# Designing a minibinder against a Sorangium FAD-binding protein

The target is an FAD-binding FR-type domain-containing protein from Sorangium, possibly a single domain of it.

Target sequence: MAQGSAKIRIVHAEPLGHGARLLRVERADGAALGFAGGQYVIINTGVTLPGGKLAKRAYSLLSSDAEQRSVEIAVKRIGAGPGSNVLNDIAVGAELEWSGPWGKLRLPDGFSGRALVVATDTGITAALGIARGAAAAGAAQLDLVWLVESDDTFVSERFVRERLPERARLTVLGGFLPVGHPERPARACALVGDRARELAAGPYDATLCAGDGAVIYPLRDRLAALGAPEGSVLLESFFNNPLKKSA

Starting binder, 90 residues: MLTKEEKEESAKVLAFFSKELDSLGPDQKYEYFGNREFRAELLEFVMDYADDSTYKYLLKARKELRKEAKNKEQKEDIDSLIKDIKKAKK

Folding the sequences together gives this model.
């Protein structure tokens, strides 16, 4: 059955500063989304790009997966490209085509070990979904590291800390170099590698990395060199995939 | 139903993906599909542009990649991708 008729409705919007918004969304048919923490949805902005492609955007579901009918996404205002900021300006009550849930950046069901979640900038939205998900509830240890350029983030540190479960330990590492800086990957590896050794008596059983591909791919290699078990580091790049080429 | 223009665009996109993937080793193919941005573009292509032959080609290509997976995590990632491609097909 085609999904082209499926709609998601904006039911509430809250400003987050710098034109960013927290949106609460529900399927128009009232059904459960069926997501697990760490997953995302793809929303059709309704804009057609040059060449006939539809402008679609991926958004992590940052609310708890215990609630399947009314869920949250955070929308960062970005550059001026077609369709880039539709959701930043969309009216409450609007409906858009959507698909999902998608994505592999998740803790396994019944996870009971030590977990590390590393996020660059907007990757924090996936980290929130992971930390607030049912699979994280049984973790023996849950540490989050958020790498940010400055304290002027699209969601505030307070916004994140207020939503994290009390057992989650968030470390915010400011002064992280800007996107595109040649030393940014090495800086991230040093910062996160040192923190991983300091925070845990041994390797994490699961490490989930979200955000800047230029950072998280070298970071996975660094963590493997520091003893992370084979296959224990999962990545989801939001941009800067080093292997991607333009279509 | 895809228009003539949409079928032509689908063929161009398929040729691009096939050429790009043919140049990558198995580990690079795994990392390529682990990217949320590219995965979203692939799923958009399947949902909105791919005809049946392109869809079958994409599924076959991913099943072949699955045979090259080195460990359980890569197998599970590719299985997840195959599931998403099937879910995306209208």
């Amino acid at each position: 059955m085609a999904q082209g008729s499926a709609k998601i409705r904006i039911v509430h919007a809250e400003p987050l500063g710098h034109g960013a918004r927290l949106l609460r969304v529900e399927r128009a048919d009232g059904a459960a989304l069926g997501f697990a923490g760490g997953q995302y949805v793809i929303i059709n902005t309704g804009v057609t790009l040059p060449g006939g492609k539809l402008a679609k955007r991926a958004y992590s579901l940052l609310s708890s997966d215990a609630e399947q009918r009314s869920v949250e996404i955070a929308v960062k205002r970005i550059g001026a490209g077609p369709g880039s900021n539709v959701l930043n300006d969309i009216a409450v009550g609007a409906e858009l085509e959507w698909s999902g849930p998608w994505g592999k950046l998740r803790l396994p069901d019944g996870f009971s070990g030590r977990a590390l979640v590393v996020a660059t900038d907007t990757g924090i939205t996936a980290a929130l979904g992971i930390a607030r998900g049912a699979a994280a509830a049984g973790a023996a240890q849950l540490d989050l590291v958020w790498l940010v350029e400055s304290d002027d983030t699209f969601v505030s540190e307070r916004f994140v800390r207020e939503r994290l479960p009390e057992r989650a330990r968030l470390t915010v590492l400011g002064g992280f170099l800007p996107v595109g800086h040649p030393e940014r990957p090495a800086r991230a590896c040093a910062l996160v590698g040192d923190r991983a050794r300091e925070l845990a008596a041994g390797p994490y059983d699961a490490t989930l990395c979200a955000g800047d591909g230029a950072v998280i791919y070298p970071l996975r290699d660094r963590l493997a060199a520091l003893g992370a078990p084979e296959g224990s580091v999962l990545l989801e790049s939001f941009f800067n995939n080093p292997l991607k080429k333009s279509a | 139903m895809l228009t003539k223009e949409e079928k032509e665009e689908s063929a161009k996109v398929l040729a691009f993906f096939s050429k790009e993937l043919d140049s990558l080793g198995p580990d690079q193919k795994y990392e390529y599909f682990g990217n949320r941005e590219f995965r979203a573009e692939l799923l958009e292509f399947v949902m909105d542009y791919a005809d049946d032959s392109t869809y079958k080609y994409l599924l076959k290509a991913r099943k072949e990649l699955r045979k090259e997976a080195k460990n359980k995590e890569q197998k599970e990632d590719i299985d997840s991708l195959i599931k998403d491609i099937k879910k995306a097909k209208k």

The site spans target strands carrying Tyr40, Ile42, Lys56, Ala58, Ser60 and Ser99, a loop with Trp102 and Lys104, a helix with Tyr217 and Arg220, and the stretch from Glu230 to Lys244. The starting binder meets it mainly through helices 2, 3 and 5.

All structures and binding effects here come from prediction, not from laboratory measurement. Each design makes substitutions in the parent, the best binder so far, and is compared with it.

## Design 1: Gln28 to Tyr, Tyr32 to Met, Tyr49 to Phe

Problem: What happens when binder helix 2 takes Gln28 to Tyr and Tyr32 to Met, while helix 3 takes Tyr49 to Phe?

Solution: The design ranks far lower, and the parent stays. Gln28 and Tyr32 originally rest against target Leu243, with Tyr32 also reaching Lys244 and hydrogen bonding through its backbone to Asn241. Tyr49 has no consistent partner. The variant cannot be placed reliably on the target. Disturbed packing around Leu243 is plausible, but no single substitution can be blamed.

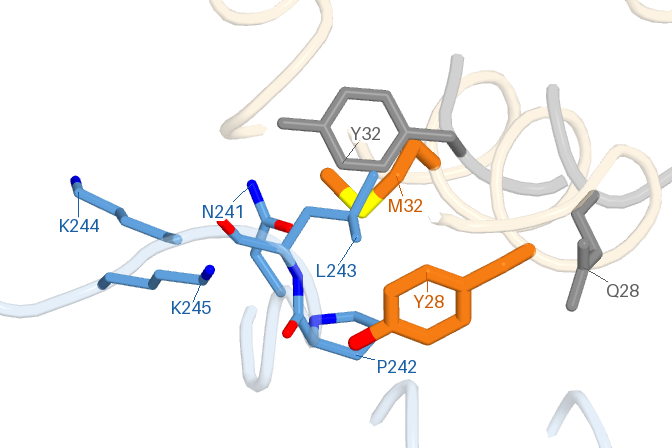
Tyr32 to Met and Gln28 to Tyr near target Asn241, Leu243 and Lys244, with old side chains in gray, new ones in orange and target residues in blue. Throughout, dashed lines are the polar contacts of just the one model drawn; a bond that most other predictions lack is treated as absent in the text.

## Design 2: Arg36 to Pro

Problem: How does Arg36 to Pro, at the start of binder helix 3, affect the complex?

Solution: It is predicted to weaken binding greatly and is dropped. Arg36 lies against target Tyr40, Ala58, Glu236 and Phe238, hydrogen bonds to Ser60 and the Ala58 backbone, and pairs backbone to backbone with Ser237. Proline has neither a long charged side chain nor a backbone NH, which probably explains why no dependable binding arrangement emerges.

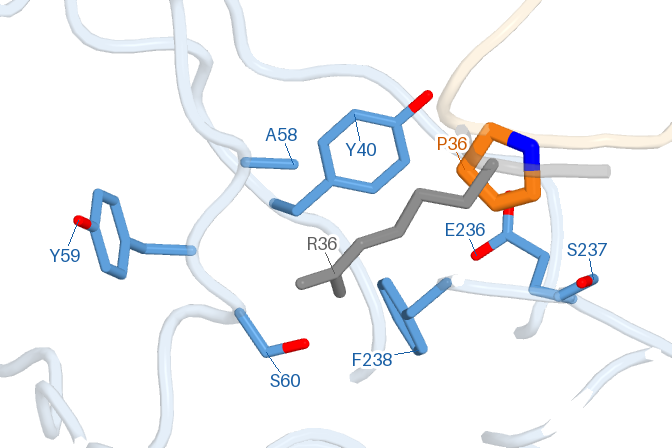
Arg36 to Pro beside target Tyr40, Ala58, Ser60, Ser237 and Phe238.

## Design 3: Asp84 to Met

Problem: What does Asp84 to Met do in binder helix 5?

Solution: This design ranks far below the parent and is set aside. Asp84 sits against target Trp102. Methionine might seem a natural partner for an aromatic ring, yet the binder's placement becomes uncertain. Small size or negative charge may matter here.

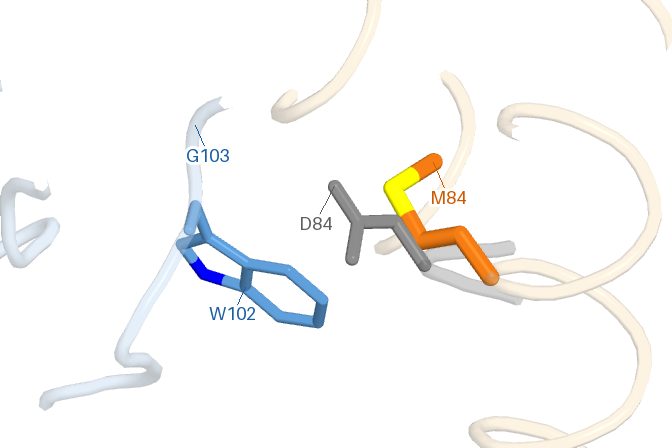
Asp84 to Met beside target Trp102 and Gly103.

## Design 4: Glu31 to Gln

Problem: What follows from Glu31 to Gln in binder helix 2?

Solution: The substitution is predicted to strengthen binding greatly, and this design becomes the parent. Gln31 keeps glutamate's contact with target Tyr217 and adds Pro242. Elsewhere, binder Glu9 meets target Lys53, binder Phe38 meets Asn241, and binder Glu41 forms a salt bridge with Lys245. A neutral amide of similar size is probably easier to shelter between tyrosine and proline than a charged carboxylate.

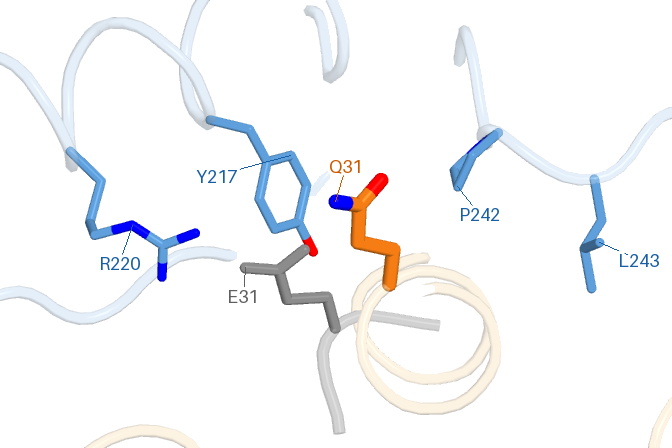
Glu31 to Gln near target Tyr217, Arg220 and Pro242.

## Design 5: Leu43 to Ile, Lys90 to Gln

Problem: How does the binder fare with Leu43 to Ile in helix 3 and Lys90 to Gln at its C-terminus?

Solution: It ranks about level with the parent, which is retained. Isoleucine covers target Trp102 as leucine does, and position 90 has no lasting contact in either form. Binder Gln28 gains target Leu243 and binder Gln31 a backbone hydrogen bond to Tyr217, while binder Glu9 leaves Lys53.

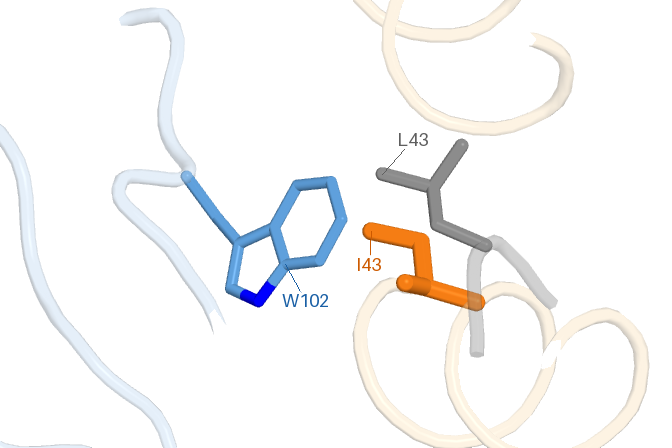
Leu43 to Ile beside target Trp102.

## Design 6: Glu37 to Ala, Leu43 to Val

Problem: What is the effect of Glu37 to Ala and Leu43 to Val, both in binder helix 3?

Solution: The pair is predicted to weaken binding and is not kept. Glu37 touches target Ala58 and hydrogen bonds to its backbone, whereas alanine loses that hold. Val43 still reaches target Trp102, now joined by binder Met47, but the Gln31 contact with target Pro242 and the Glu41 bridge to target Lys245 disappear. Either shortened side chain could be responsible.

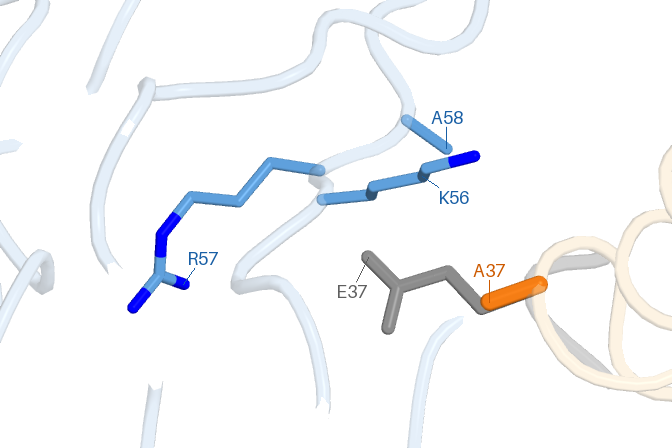
Glu37 to Ala near target Lys56, Arg57 and Ala58.

## Design 7: Tyr32 to Leu, Arg36 to Lys, Lys89 to Arg

Problem: What results from Tyr32 to Leu in binder helix 2, Arg36 to Lys in helix 3 and Lys89 to Arg in helix 5?

Solution: The design ranks far lower, leaving the parent in place. Leu32 keeps target Leu243 and adds Pro242, while binder Gln31 loses Pro242 and binder Glu41 loses its bridge to Lys245. Lys36 preserves most of arginine's contacts, except hydrogen bonds to target Tyr40 and Ala58. Position 89 stays off the interface. These shifts do not single out a cause for so large a drop.

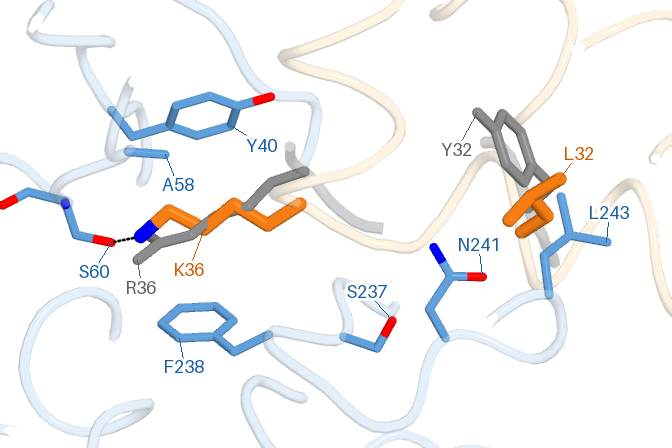
Arg36 to Lys and Tyr32 to Leu near target Tyr40, Ala58, Ser60, Phe238 and Leu243.

## Design 8: Met1 to Ile

Problem: Does Met1 to Ile, at the binder's N-terminus, make a difference?

Solution: Predicted binding is essentially unchanged, so the parent stays. Neither residue engages the target consistently, and the loss of binder Glu9's contact with target Lys53 carries no evident cost.

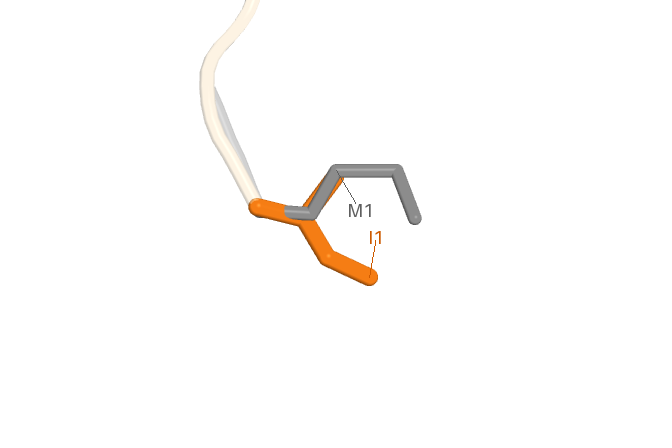
Met1 to Ile, with the old binder laid onto the new pose and no target residue near enough to draw.

## Design 9: Leu43 to Ile, Glu44 to Val, Lys72 to Ser

Problem: What happens with Leu43 to Ile and Glu44 to Val in binder helix 3, plus Lys72 to Ser in helix 5?

Solution: This design ranks higher, and all three substitutions pass into the new parent. Ile43 touches target Ile42 as well as Trp102. Val44 stays against target Ile42 and Lys56, giving up glutamate's salt bridge to Lys56 and hydrogen bond to Ser99. Ser72 trades lysine's contact with target Gly231 for a backbone hydrogen bond to Glu230.

Branched nonpolar side chains around Ile42 may outweigh the lost polar bonds. Credit cannot be assigned, though, and Leu43 to Ile brings no gain in Design 5.

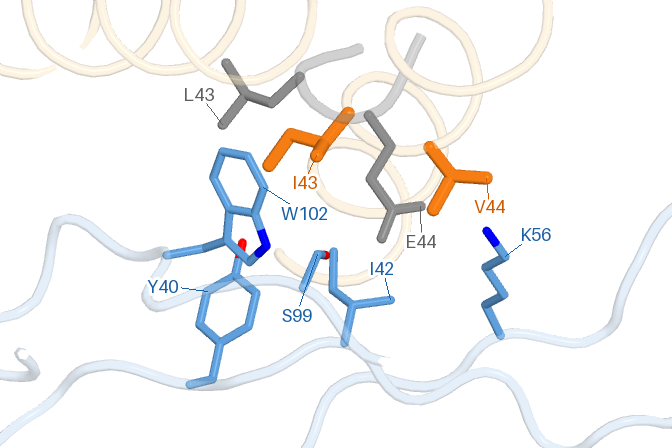
Glu44 to Val and Leu43 to Ile near target Ile42, Lys56, Ser99 and Trp102.

## Design 10: Gln31 to Phe, Asp84 to Ile, Lys90 to Asn

Problem: How does the binder respond to Gln31 to Phe in helix 2, Asp84 to Ile in helix 5 and terminal Lys90 to Asn?

Solution: Binding is predicted to weaken sharply, and the parent is kept. In the parent, Gln31 engages target Tyr217 and Pro242, Asp84 meets Trp102, and Lys90 hydrogen bonds through its backbone to Gln3. The variant finds no reliable position. A nonpolar residue at 84 echoes Design 3, but the other substitutions may contribute.

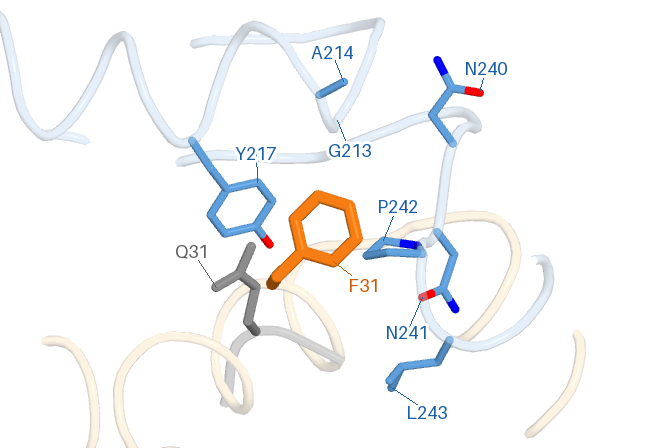
Gln31 to Phe near target Tyr217, Asn241 and Pro242.

## Design 11: Met47 to Glu

Problem: What does Met47 to Glu do in binder helix 3?

Solution: The ranking holds about steady, and the parent remains. Methionine leans on target Ser99, whereas glutamate hydrogen bonds to it. Binder Tyr49 also bonds to the target Leu54 backbone, and binder Ser80 meets Lys104. The new bonds may merely offset the cost of drawing polar groups out of water.

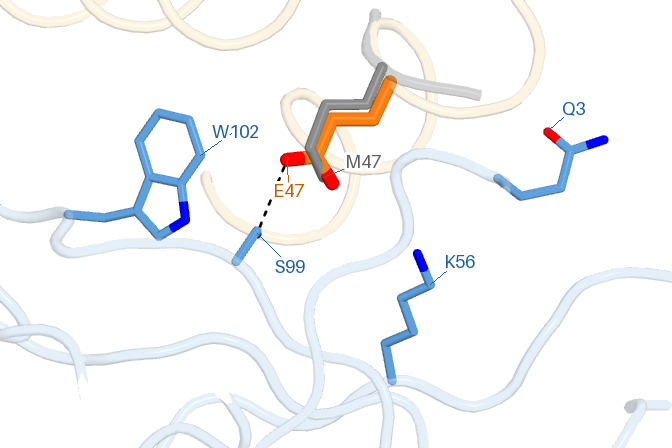
Met47 to Glu near target Lys56, Ser99 and Trp102.

## Design 12: Glu73 to Arg

Problem: What is the effect of Glu73 to Arg in binder helix 5?

Solution: The charge reversal is predicted to weaken binding and is discarded. Glu73 forms a salt bridge with target Arg220. Arg73 bridges to target Asp221 instead, but brings positive charge close to Arg220, a likely source of repulsion. Binder Val44 also leaves target Ile42, and binder Asp77 leaves Lys104.

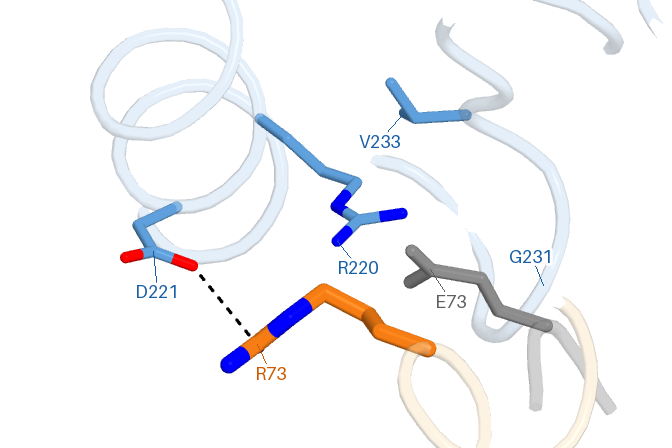
Glu73 to Arg near target Arg220 and Asp221.

## Design 13: Met47 to Tyr

Problem: How does Met47 to Tyr in binder helix 3 compare with the parent?

Solution: It ranks lower and is not carried forward. Tyrosine keeps the contact with target Ser99, touches Gly4 and hydrogen bonds to its backbone. These contacts do not explain the decline. Since methionine and glutamate are both tolerated, a rigid, bulky ring may fit less comfortably than a flexible chain.

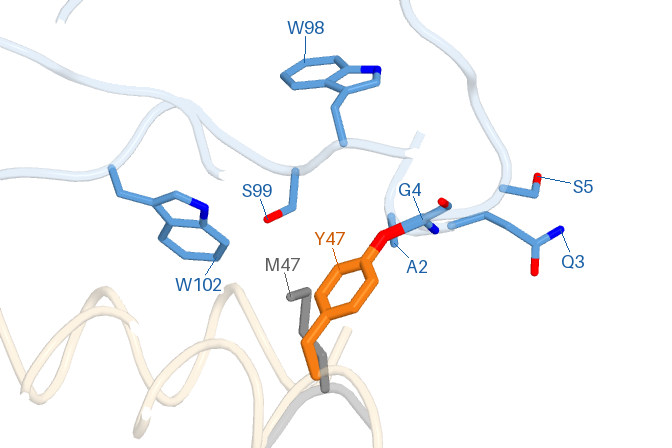
Met47 to Tyr near target Gly4, Ser99 and Trp102.

## Design 14: Arg36 to Pro, Glu37 to Val, Val44 to Asp

Problem: What follows when binder helix 3 takes Arg36 to Pro, Glu37 to Val and Val44 to Asp?

Solution: The design falls far below the parent, which stays. In the parent, Arg36 holds its place among target Tyr40, Ser60 and Phe238, Glu37 only grazes Ser237 and Phe238, and Val44 lies against Ile42 and Lys56. The variant has no trustworthy placement. Proline alone has that effect in Design 2, so little can be learned about its companions.

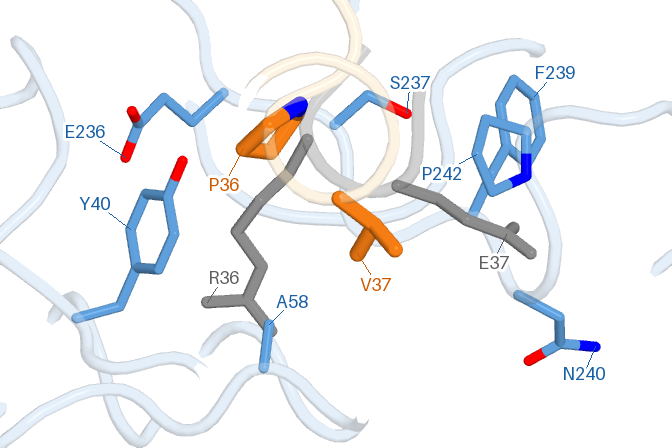
Arg36 to Pro and Glu37 to Val near target Tyr40, Ala58, Glu236 and Ser237.

## Design 15: Arg36 to Lys, Lys90 to Gln

Problem: What results from Arg36 to Lys in binder helix 3 together with terminal Lys90 to Gln?

Solution: The pair is predicted to strengthen binding, making this the new parent. Lys36 retains arginine's contacts with target Tyr40, Ala58, Glu236 and Phe238, along with the hydrogen bonds to Ser60 and Ser237. Position 90 moves its backbone hydrogen bond from target Gln3 to the Ala2 backbone. These modest changes leave the source of the gain unclear. Lysine is evidently acceptable at 36 here, so Design 7 may suffer from its other substitutions or its different parent.

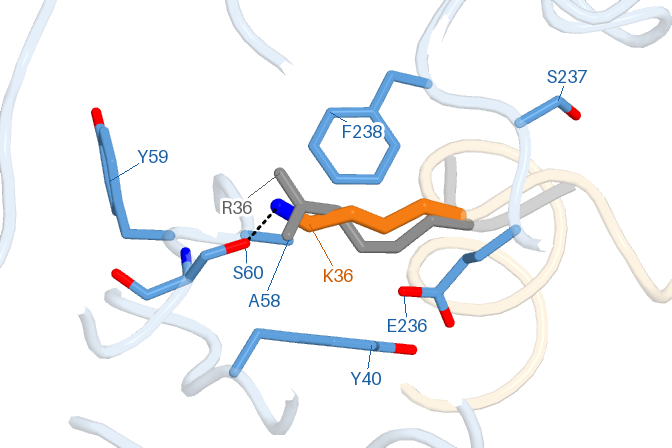
Arg36 to Lys among target Tyr40, Ala58, Ser60, Glu236 and Phe238.

## Design 16: Ala88 to Trp

Problem: What does Ala88 to Trp do near the end of binder helix 5?

Solution: The design ranks far lower and is dropped. Alanine just brushes target Trp102, while tryptophan finds no stable partner. Binder Arg39 gains target Lys104 and a salt bridge to Glu236, and binder Asp84 bonds to the Gly103 backbone. These gains do not account for the outcome, but the large ring may disturb how helix 5 sits.

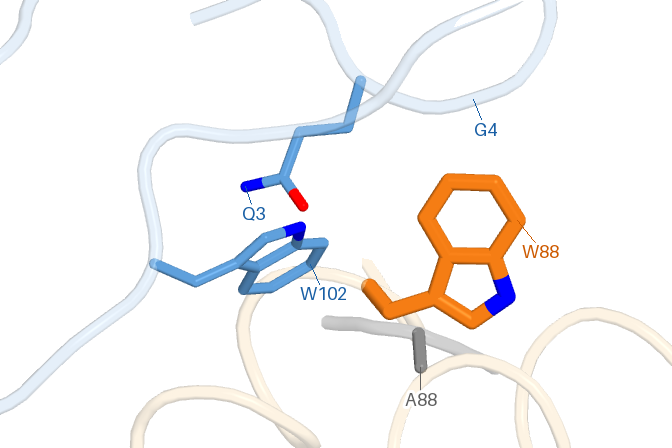
Ala88 to Trp near target Gln3, Gly4 and Trp102.

## Design 17: Asp84 to Trp, Gln90 to Val

Problem: How does the binder fare with Asp84 to Trp in helix 5 and terminal Gln90 to Val?

Solution: Binding is predicted to weaken greatly, and the parent stands. Asp84 contacts target Trp102 and Gln90 pairs with the target Ala2 backbone, but the variant cannot be positioned with any certainty. Designs 3 and 10 make position 84 the likelier cause, although Val90 is not tested alone.

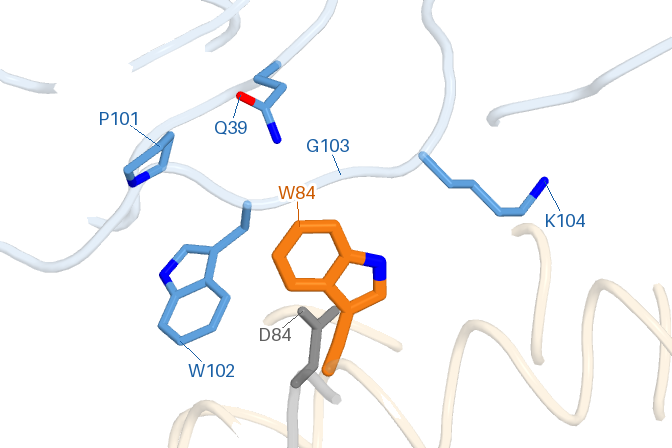
Asp84 to Trp near target Pro101, Trp102 and Lys104.

## The final binder

Design 15 is the best overall, ranking far higher than the start with a confidently predicted interface. It carries Glu31 to Gln, Arg36 to Lys, Leu43 to Ile, Glu44 to Val, Lys72 to Ser and Lys90 to Gln.

Final sequence: MLTKEEKEESAKVLAFFSKELDSLGPDQKYQYFGNKEFRAELIVFVMDYADDSTYKYLLKARKELRKEAKNSEQKEDIDSLIKDIKKAKQ

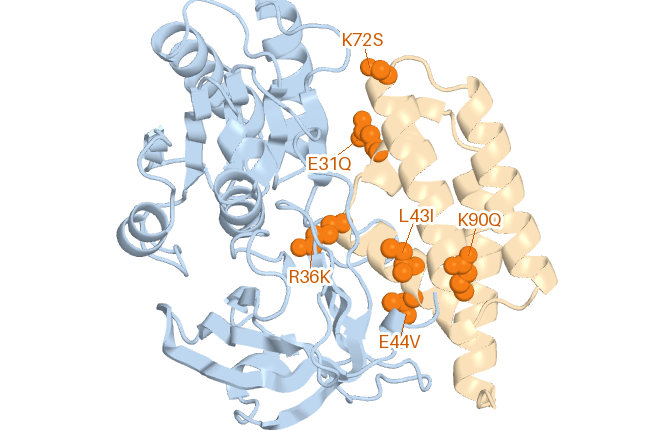
The final complex, with the target in pale blue, the binder in pale orange and side chains that differ from the start as orange spheres.

## What this target wants from a binder

The predictions favor a long, positively charged residue at binder position 36, lying between target Tyr40 and Phe238 and hydrogen bonding to Ser60 and Ser237. At 31, beside target Tyr217, neutral glutamine gives the clearest single gain. Branched nonpolar residues at 43 and 44 appear to suit target Ile42 and Trp102, though their benefit is seen only together with Ser72.

Along helix 5, the predictions favor keeping glutamate at 73 opposite target Arg220, aspartate at 84 against Trp102, and a small residue at 88. They disfavor proline at 36, arginine at 73, larger nonpolar residues at 84, tyrosine at 47 and tryptophan at 88. Tyr32 and Glu37 are prudent to keep, although their replacements rank lower only in combination with others.